The starting design is a 94-residue minibinder directed at the ubiquinol-cytochrome C chaperone from Alphaproteobacteria. All structures and binding outcomes described here are computed predictions, not experimental measurements.

Target: MVKFLGIYFGRERQEKQRADALYNHLIAASRNPMLYGSSGAPDTANGRFELIILHIFMLFRRMQDNDDQVQFIKQKTFDCFLENMDVNLREIGVGPDGVPKRIQKMLENFYGRAAAYQSAIDENDVEKLAEVIARNFYADGKTNEQGAQHIAQYVFNVIKRLDQTPTDDLLVCNFKYTN

Starting design: DKFSGFSSKAREVAADILDFVERNGVDLDEFKIALLRQLLINPGNFDVVIDRVINYLRRQVPGVDEDELDDLRRRMKALSDEEFPQLADVIVDA

Predicted complex (target, then binder):
Amino acid sequence: MVKFLGIYFGRERQEKQRADALYNHLIAASRNPMLYGSSGAPDTANGRFELIILHIFMLFRRMQDNDDQVQFIKQKTFDCFLENMDVNLREIGVGPDGVPKRIQKMLENFYGRAAAYQSAIDENDVEKLAEVIARNFYADGKTNEQGAQHIAQYVFNVIKRLDQTPTDDLLVCNFKYTN
Amino acid sequence: DKFSGFSSKAREVAADILDFVERNGVDLDEFKIALLRQLLINPGNFDVVIDRVINYLRRQVPGVDEDELDDLRRRMKALSDEEFPQLADVIVDA
Repeated sequence: MVKFLGIYFGRERQEKQRADALYNHLIAASRNPMLYGSSGAPDTANGRFELIILHIFMLFRRMQDNDDQVQFIKQKTFDCFLENMDVNLREIGVGPDGVPKRIQKMLENFYGRAAAYQSAIDENDVEKLAEVIARNFYADGKTNEQGAQHIAQYVFNVIKRLDQTPTDDLLVCNFKYTN
Repeated sequence: DKFSGFSSKAREVAADILDFVERNGVDLDEFKIALLRQLLINPGNFDVVIDRVINYLRRQVPGVDEDELDDLRRRMKALSDEEFPQLADVIVDA
């Protein structure tokens, strides 16, 4: 099925709707108050951004199928993320010429974060993951070892839950990140 | 040299991709974004990332040399899981 006049038809329209739902579902999980505060991420724009990209990473890490449907939904879910980054940058006064460069830098930083998360997760090393989170979530010279440990344990719990969820259930948001 | 510990093979393939991008008038900054996008969408699945990046380059270059693209694709897929991130780092840093 192909895009016609900017409108998706048939299967692609359904998959776009699924991507929108997946993104909104992911955003709701990233806003869970249990993830913020003295035992979590800073309740700031940066803390919210870090949790969003952490959730994107976990979901996409799980959905490794090289199936065209899975890939289309993942691509469109990521497009939702990029569109929201663009809107947020414009709302804080970044000019149209500055937005693409800011997004590129954010994606470079996101890639470095994802590589570190992947390494700690592959080693099944919650302490290593907590160290990565501590570096990414908190300003230089600030520590929150308890918050970083809490988020690291949350990540391993989410990964376990996602690994136990069939791909078909993921594609239609028939799952939760937490109990 | 920030890449002195990197695989020679990874650095060579990265250099040849960057040369391809330049020779064919592909926007380097847009290519970096396209590569980063695929790395984030398919974390740790370099086989898929490679295919998607090659398809991106094909779309950017009307009448592209398909034999050259196939050679780049094969050489990227020959990189180990430790080597491909090195290639990506070289490209993103360029």

The binder lays its second helix across a helical face of the target. Binder Leu36, Leu39, Leu40 and Ile41 meet a largely hydrophobic surface that includes target Phe60, Phe78, Leu107, Phe110 and Tyr111, while Arg37 and Gln38 reach the polar target residues around Gln75. The following binder loop, with Asn42, Pro43 and Asn45, sits near target Phe57, Gln64 and Gln71. The binder's third and fifth helices add further contacts.

## Trial 1: Val48Thr

Val48Thr ranks level with the starting design. This position in the binder's third helix rests against Asn66 in a target loop, and threonine does the same. The two side chains have similar shapes, and the added hydroxyl finds no hydrogen-bond partner on the target. Valine stays.

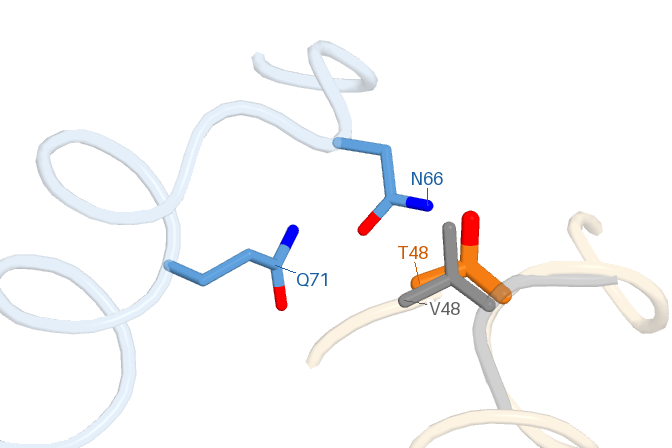
Val48Thr beside target Asn66 and Gln71, with the old side chain gray, the new one orange and target residues blue. Here and below, any dashes link polar atoms that lie close in one sampled model; the text goes by what most predictions agree on, which may be fewer bonds.

## Trial 2: Val92Asn

With Val92Asn, the modelled interface neither improves nor deteriorates. Valine, in the binder's fifth helix, lies against target Glu108, whereas asparagine only grazes it. This small contact appears to contribute little, and the substitution is not kept.

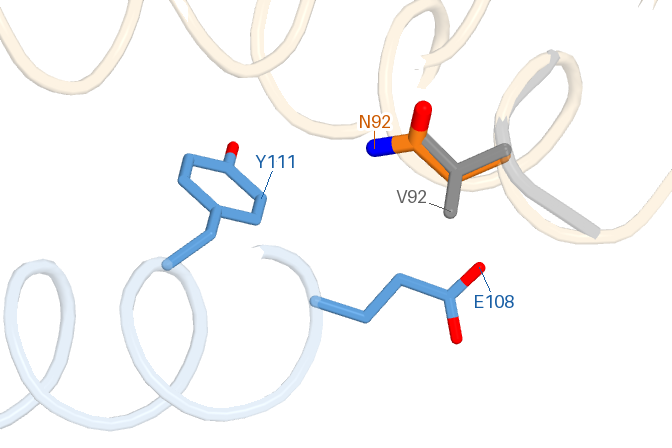
Val92Asn with target Glu108 and Tyr111.

## Trial 3: Leu36Trp

Leu36Trp is expected to give a weaker binder than the starting design. Tryptophan touches the same target residues as leucine, Leu107, Glu108 and Tyr111, but binder Val92 loses contact with Glu108. The large indole ring thus gains no new partner and may crowd a space that leucine already fills. Leucine is retained.

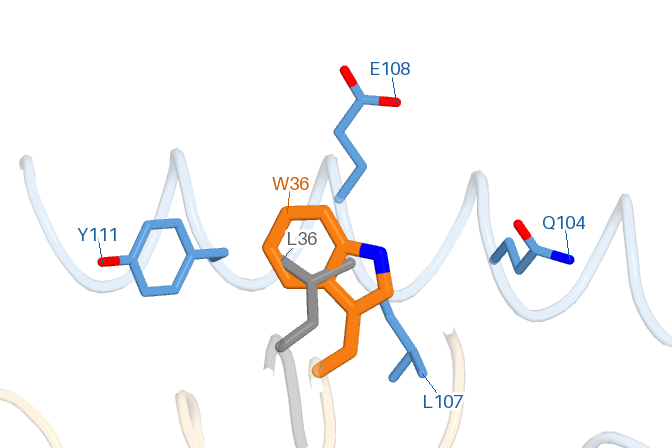
Leu36Trp among target Gln104, Leu107, Glu108 and Tyr111.

## Trial 4: Arg37His

Arg37His leaves the ranking essentially unchanged. Arginine hydrogen-bonds to the side chain and backbone of target Gln75, lies against Phe78 and forms a salt bridge with Asp79. The shorter histidine keeps only packing contacts with Gln75 and Phe78, while binder Ile33 gains contact with target Leu107. Either arginine's polar bonds are worth little overall or the new packing offsets their loss. The starting design remains the best so far.

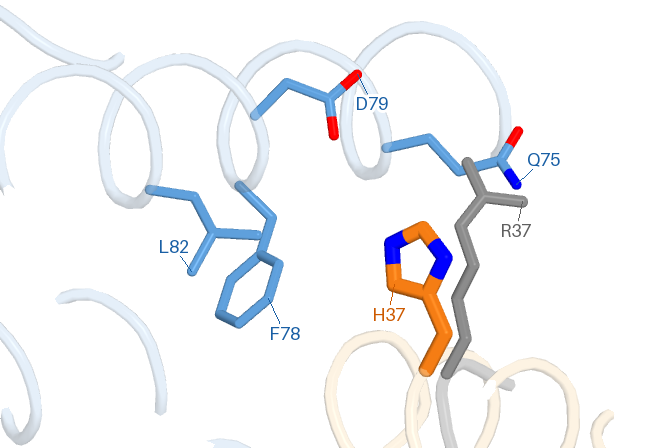
Arg37His near target Gln75, Phe78, Asp79 and Leu82.

## Trial 5: Leu40Pro

The modelled interface deteriorates with Leu40Pro. Leucine reaches from the second helix to target Phe78, Leu107, Phe110 and Tyr111, and proline retains only the phenylalanines. Binder Leu36 also loses Tyr111, although Ile33 gains Leu107. Proline lacks a backbone amide hydrogen and restricts the chain, so a distortion of the helix is a plausible cause. The substitution is dropped.

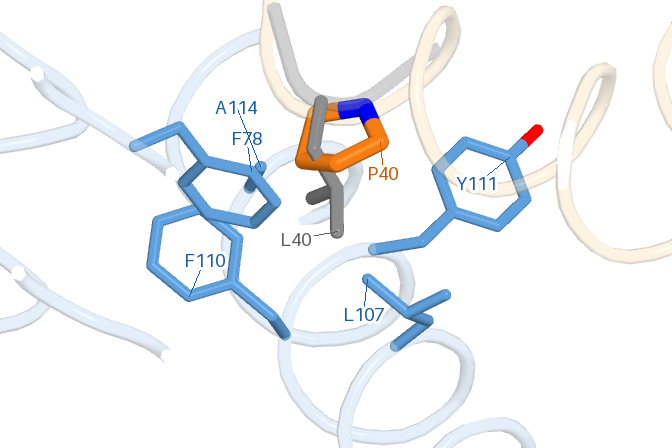
Leu40Pro facing target Phe78, Leu107, Phe110, Tyr111 and Ala114.

## Trial 6: Asn45Ser

Asn45Ser is about as likely to bind as the starting design, by the model. In the binder's loop, asparagine hydrogen-bonds to both the side chain and the backbone of target Gln64. Serine keeps only the side-chain bond, which suggests that the backbone bond is dispensable. Asparagine stays.

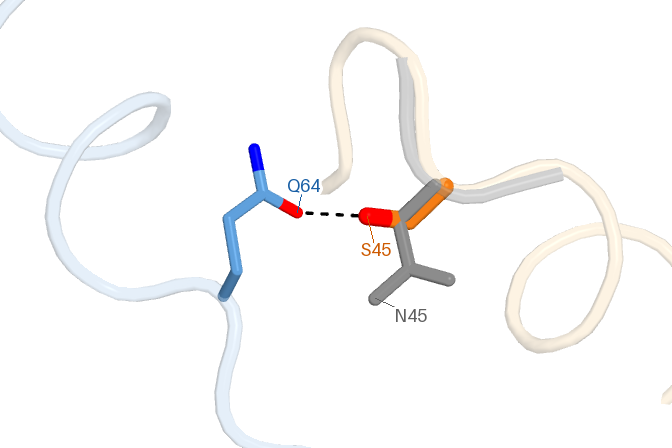
Asn45Ser next to target Gln64.

## Trial 7: Gln38His

Gln38His ranks higher than the starting design. Glutamine, in the second helix, hydrogen-bonds to target Gln75, whereas histidine has no persistent contact with the target. The contacts do not explain the gain, although an exposed hydrogen bond competes with water and may cost little to lose. His38 is carried forward, and this variant becomes the best design so far.

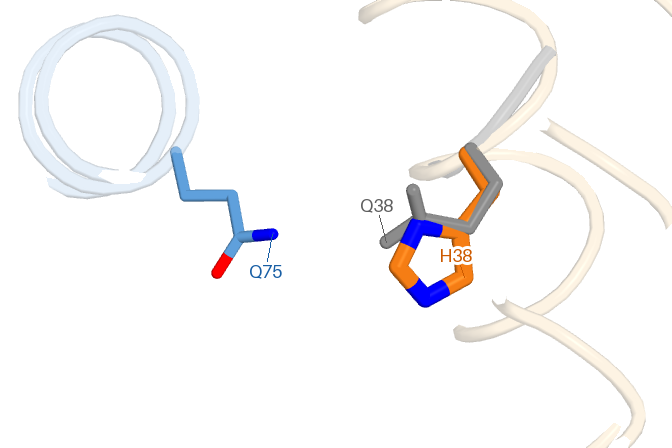
Gln38His alongside target Gln75.

## Trial 8: Asn42Tyr

Adding Asn42Tyr makes the His38 design less likely to bind, by the model. Asparagine ties the binder's loop to target Gln71 and Lys74 through hydrogen bonds, and tyrosine bonds to Gln75 instead. Binder Pro43 loses its packing against target Phe57 and Arg61, and Asn45 loses a hydrogen bond to Gln64. The larger residue seems to unseat the loop, a cost that a new contact between binder Ile33 and target Pro100 does not repay. Asn42 is retained.

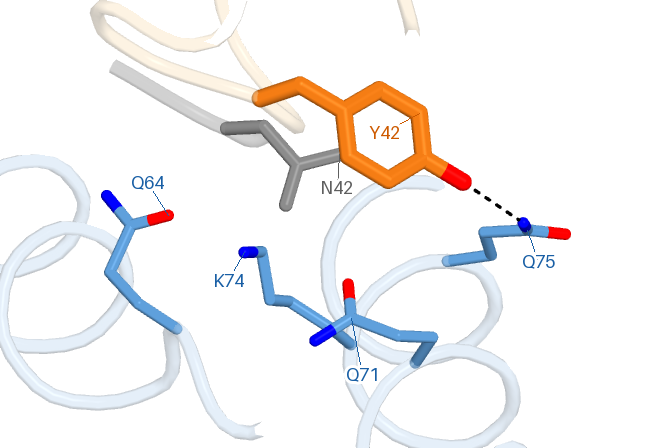
Asn42Tyr with target Gln64, Gln71, Lys74 and Gln75.

## Trial 9: Val92Trp

Val92Trp ranks far below the best design so far. Tryptophan keeps valine's contact with target Glu108 and extends to Gln104, while binder Lys32, which rests on Gln104 in the His38 design, loses that contact. Elsewhere, binder Arg52 gains a hydrogen bond to the backbone of target Asn66 and a salt bridge with Asp68. Since asparagine is tolerated at position 92, the likely problem is bulk, which may shift how the binder sits. Valine stays.

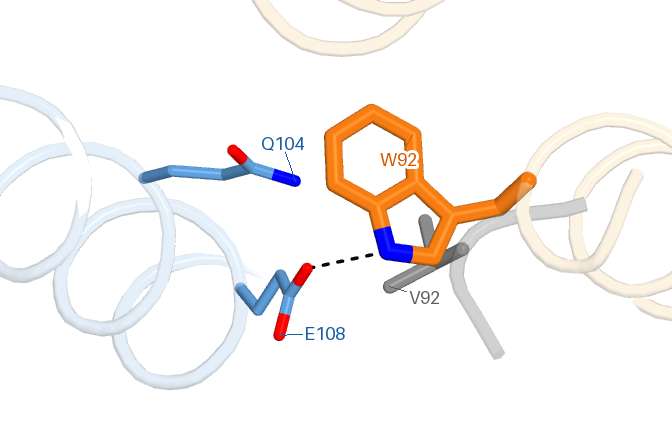
Val92Trp against target Gln104 and Glu108.

## Trial 10: Leu39Phe

Leu39Phe is expected to produce a much weaker binder. Both side chains lie against target Tyr111, but with phenylalanine, binder Leu40 loses Leu107 and Tyr111, and Lys32 loses Gln104. A new hydrogen bond from binder Asp89 to Tyr111 does not compensate. The rigid ring probably fits less well than leucine and disturbs the neighboring packing, so it is not kept.

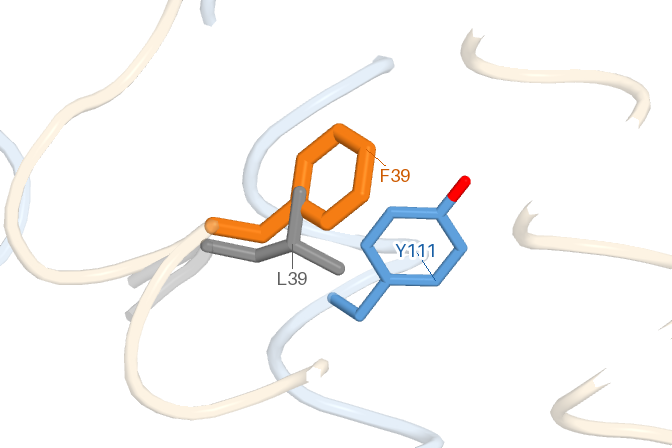
Leu39Phe beside target Tyr111.

## Trial 11: Ile33Ser

The modelled interface holds steady with Ile33Ser. Isoleucine, in the second helix, lies against target Gln104, and serine replaces that packing with a hydrogen bond, while binder Lys32 loses its contact with the same residue. A polar contact appears to be a fair exchange for a nonpolar one next to this glutamine. The best design so far keeps Ile33.

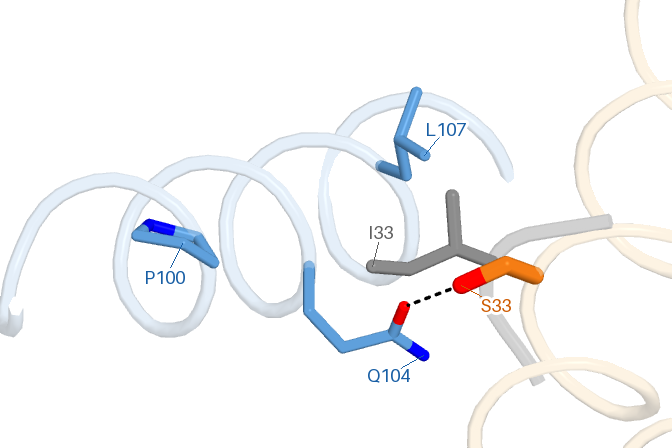
Ile33Ser near target Pro100, Gln104 and Leu107.

## Trial 12: Lys32Leu

Lys32Leu makes binding much less likely, by the model. Lysine's long side chain reaches from the second helix to target Gln104, which leucine scarcely touches. That loss alone does not explain the result, because the same contact disappears harmlessly with Ile33Ser. Lysine's charge or its preference for solvent may matter here, and it is retained.

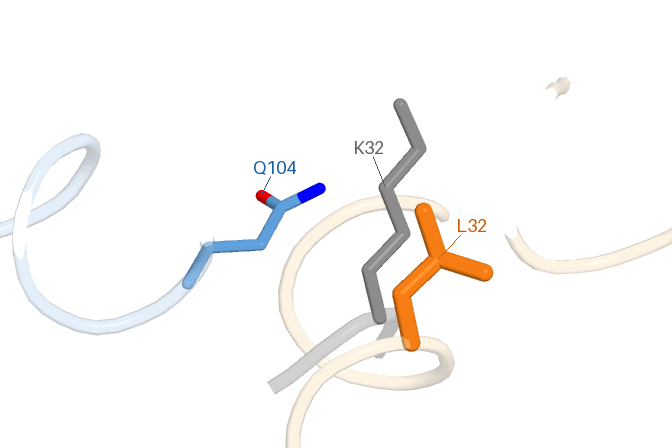
Lys32Leu next to target Gln104.

## Trial 13: Leu40Ser

Leu40Ser is expected to be a stronger binder than the best design so far. Serine keeps leucine's contacts with target Phe78 and Phe110 but gives up Leu107 and Tyr111. Binder Ile33 now packs against target Pro100, Ile103 and Leu107, and Arg37 leaves Phe78. A smaller residue may let the helix settle so that Ile33 meets this hydrophobic patch.

Proline, tried before His38 was present, touches the same phenylalanines yet ranks lower. The difference may be that serine removes bulk while preserving normal backbone hydrogen bonding. Ser40 joins His38 in the new best design so far.

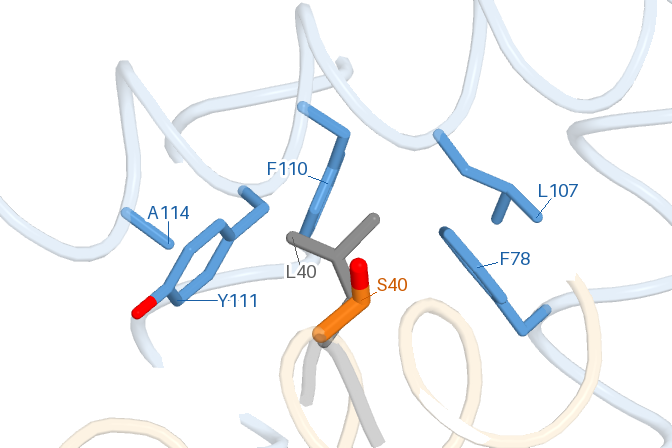
Leu40Ser facing target Phe78, Leu107, Phe110, Tyr111 and Ala114.

## Trial 14: Arg37Tyr

Arg37Tyr ranks about the same as the Gln38His + Leu40Ser design. In that design, arginine forms a salt bridge with target Asp79 and lies against Leu107. Tyrosine hydrogen-bonds to Asp79 and the backbone of Gln75 and packs against Gln75, Phe78 and Leu82, while binder Ile41 loses its packing against target Lys74. As with histidine, a different set of contacts serves about equally well, suggesting that the salt bridge is not essential. Arginine stays.

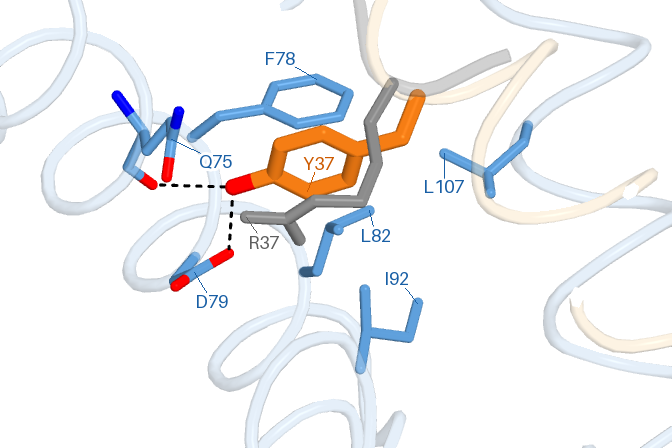
Arg37Tyr among target Gln75, Phe78, Asp79, Leu82, Ile92 and Leu107.

## Trial 15: Pro43Gln

With Pro43Gln, the modelled interface deteriorates sharply. Proline sits against target Phe57, Phe60 and Arg61, and its backbone hydrogen-bonds to Gln64. Glutamine keeps only Phe57 and adds Ala114. Proline's compact, nonpolar ring probably both suits this aromatic site and holds the binder's loop in shape, roles that a flexible polar side chain fills poorly. Pro43 is retained.

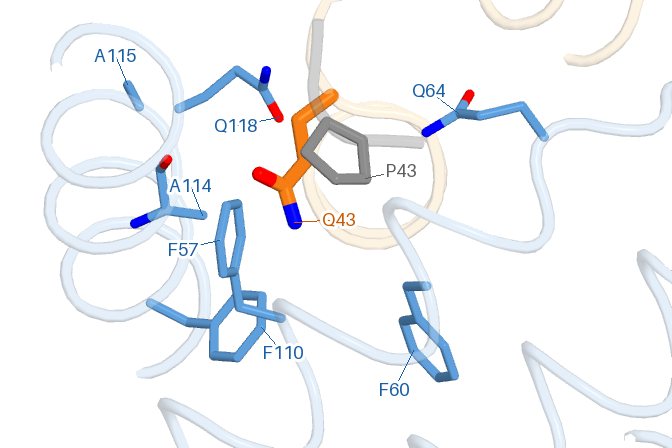
Pro43Gln with target Phe57, Phe60, Gln64, Phe110, Ala114, Ala115 and Gln118.

## Trial 16: Val48Ile

Val48Ile is expected to bind about as well as the best design so far. The slightly larger side chain keeps target Asn66 and also reaches Gln64, but binder Asn45 loses its hydrogen bond to the Gln64 backbone. Extra nonpolar surface seems to offer little against this polar loop, and the substitution is not kept.

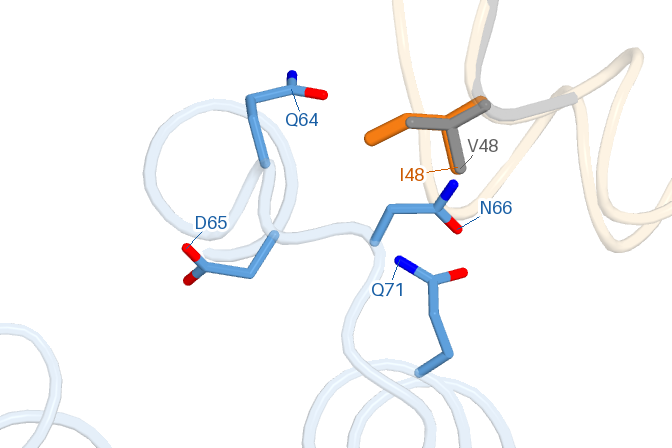
Val48Ile beside target Gln64, Asp65, Asn66 and Gln71.

## Trial 17: Val48Leu

Val48Leu likewise makes no appreciable difference to the ranking. Leucine adds target Gln64 to valine's contact with Asn66. Binder Asn45 and Arg52 lose their hydrogen bonds to the backbone of this target loop, while Arg37 gains one to Gln75. Together with threonine and isoleucine, this suggests that position 48 tolerates modest changes in size and polarity. Valine stays.

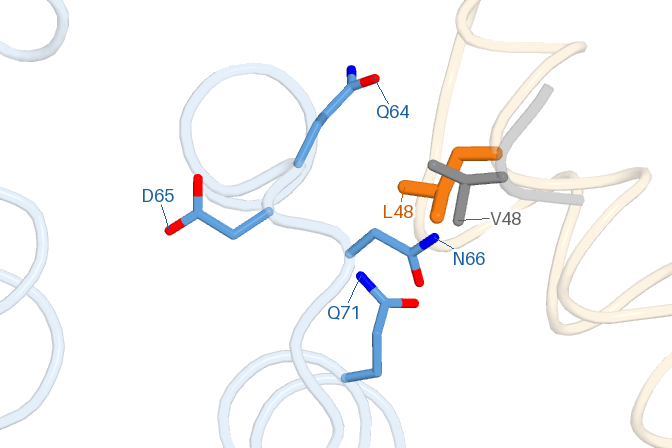
Val48Leu beside target Gln64, Asp65, Asn66 and Gln71.

## Trial 18: Leu39Tyr

Leu39Tyr ranks far lower than the best design so far. Like leucine, tyrosine lies against target Tyr111. Binder Asp89 gains a hydrogen bond to Tyr111, as it does with phenylalanine, and Ile33 loses target Pro100. Both aromatic residues fare badly, with either leucine or serine at position 40, which points to a poor fit for the ring itself. Leucine is retained.

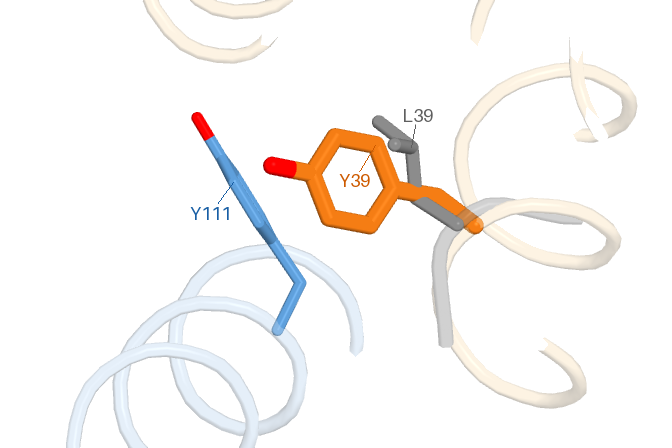
Leu39Tyr against target Tyr111.

## The final design and the target's preferences

The best design overall is Gln38His + Leu40Ser. It ranks far above the starting design, and its interface is predicted with confidence.

Final design: DKFSGFSSKAREVAADILDFVERNGVDLDEFKIALLRHLSINPGNFDVVIDRVINYLRRQVPGVDEDELDDLRRRMKALSDEEFPQLADVIVDA

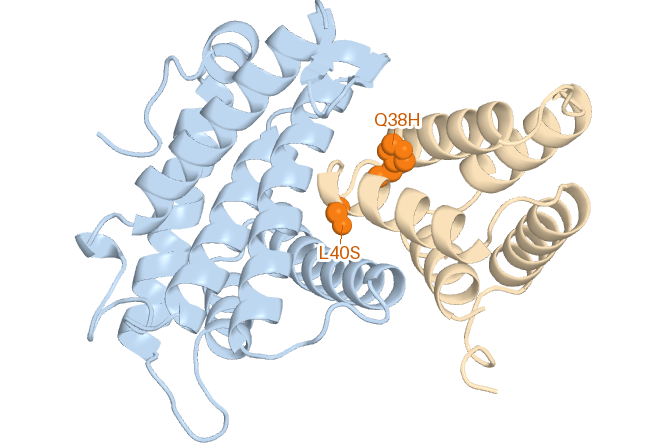
The final complex, with the target pale blue, the binder pale orange and the side chains that differ from the start shown as orange spheres.

The predictions favor a helix that presents mostly aliphatic side chains to the target's hydrophobic face. Binder Leu36 and Leu39 meet target Tyr111, Ile33 covers Pro100, Ile103 and Leu107, and Ile41, which was not varied, lies against Phe60 and Phe78. Position 40 does best with a small serine facing target Phe78 and Phe110. Histidine is favored over glutamine at position 38 and lysine over leucine at 32, for reasons the contacts leave open.

In the binder's loop, the predictions favor proline at 43 against target Phe57 and Phe60, and a compact hydrogen-bonding asparagine at 42 for Gln71 and Lys74. Binder Asn45, Asp51 and Arg52 add polar contacts around target Gln64, Asn66 and Asp68. Positions 37, 45 and 48 accept the alternatives tried, with no predicted gain.

The changes to avoid, by these predictions, are large aromatic residues at binder positions 36, 39, 42 and 92, proline in the helix at 40, and replacement of Pro43 with glutamine or Lys32 with leucine. This target appears to reward a well-seated helix and loop more than added side-chain bulk.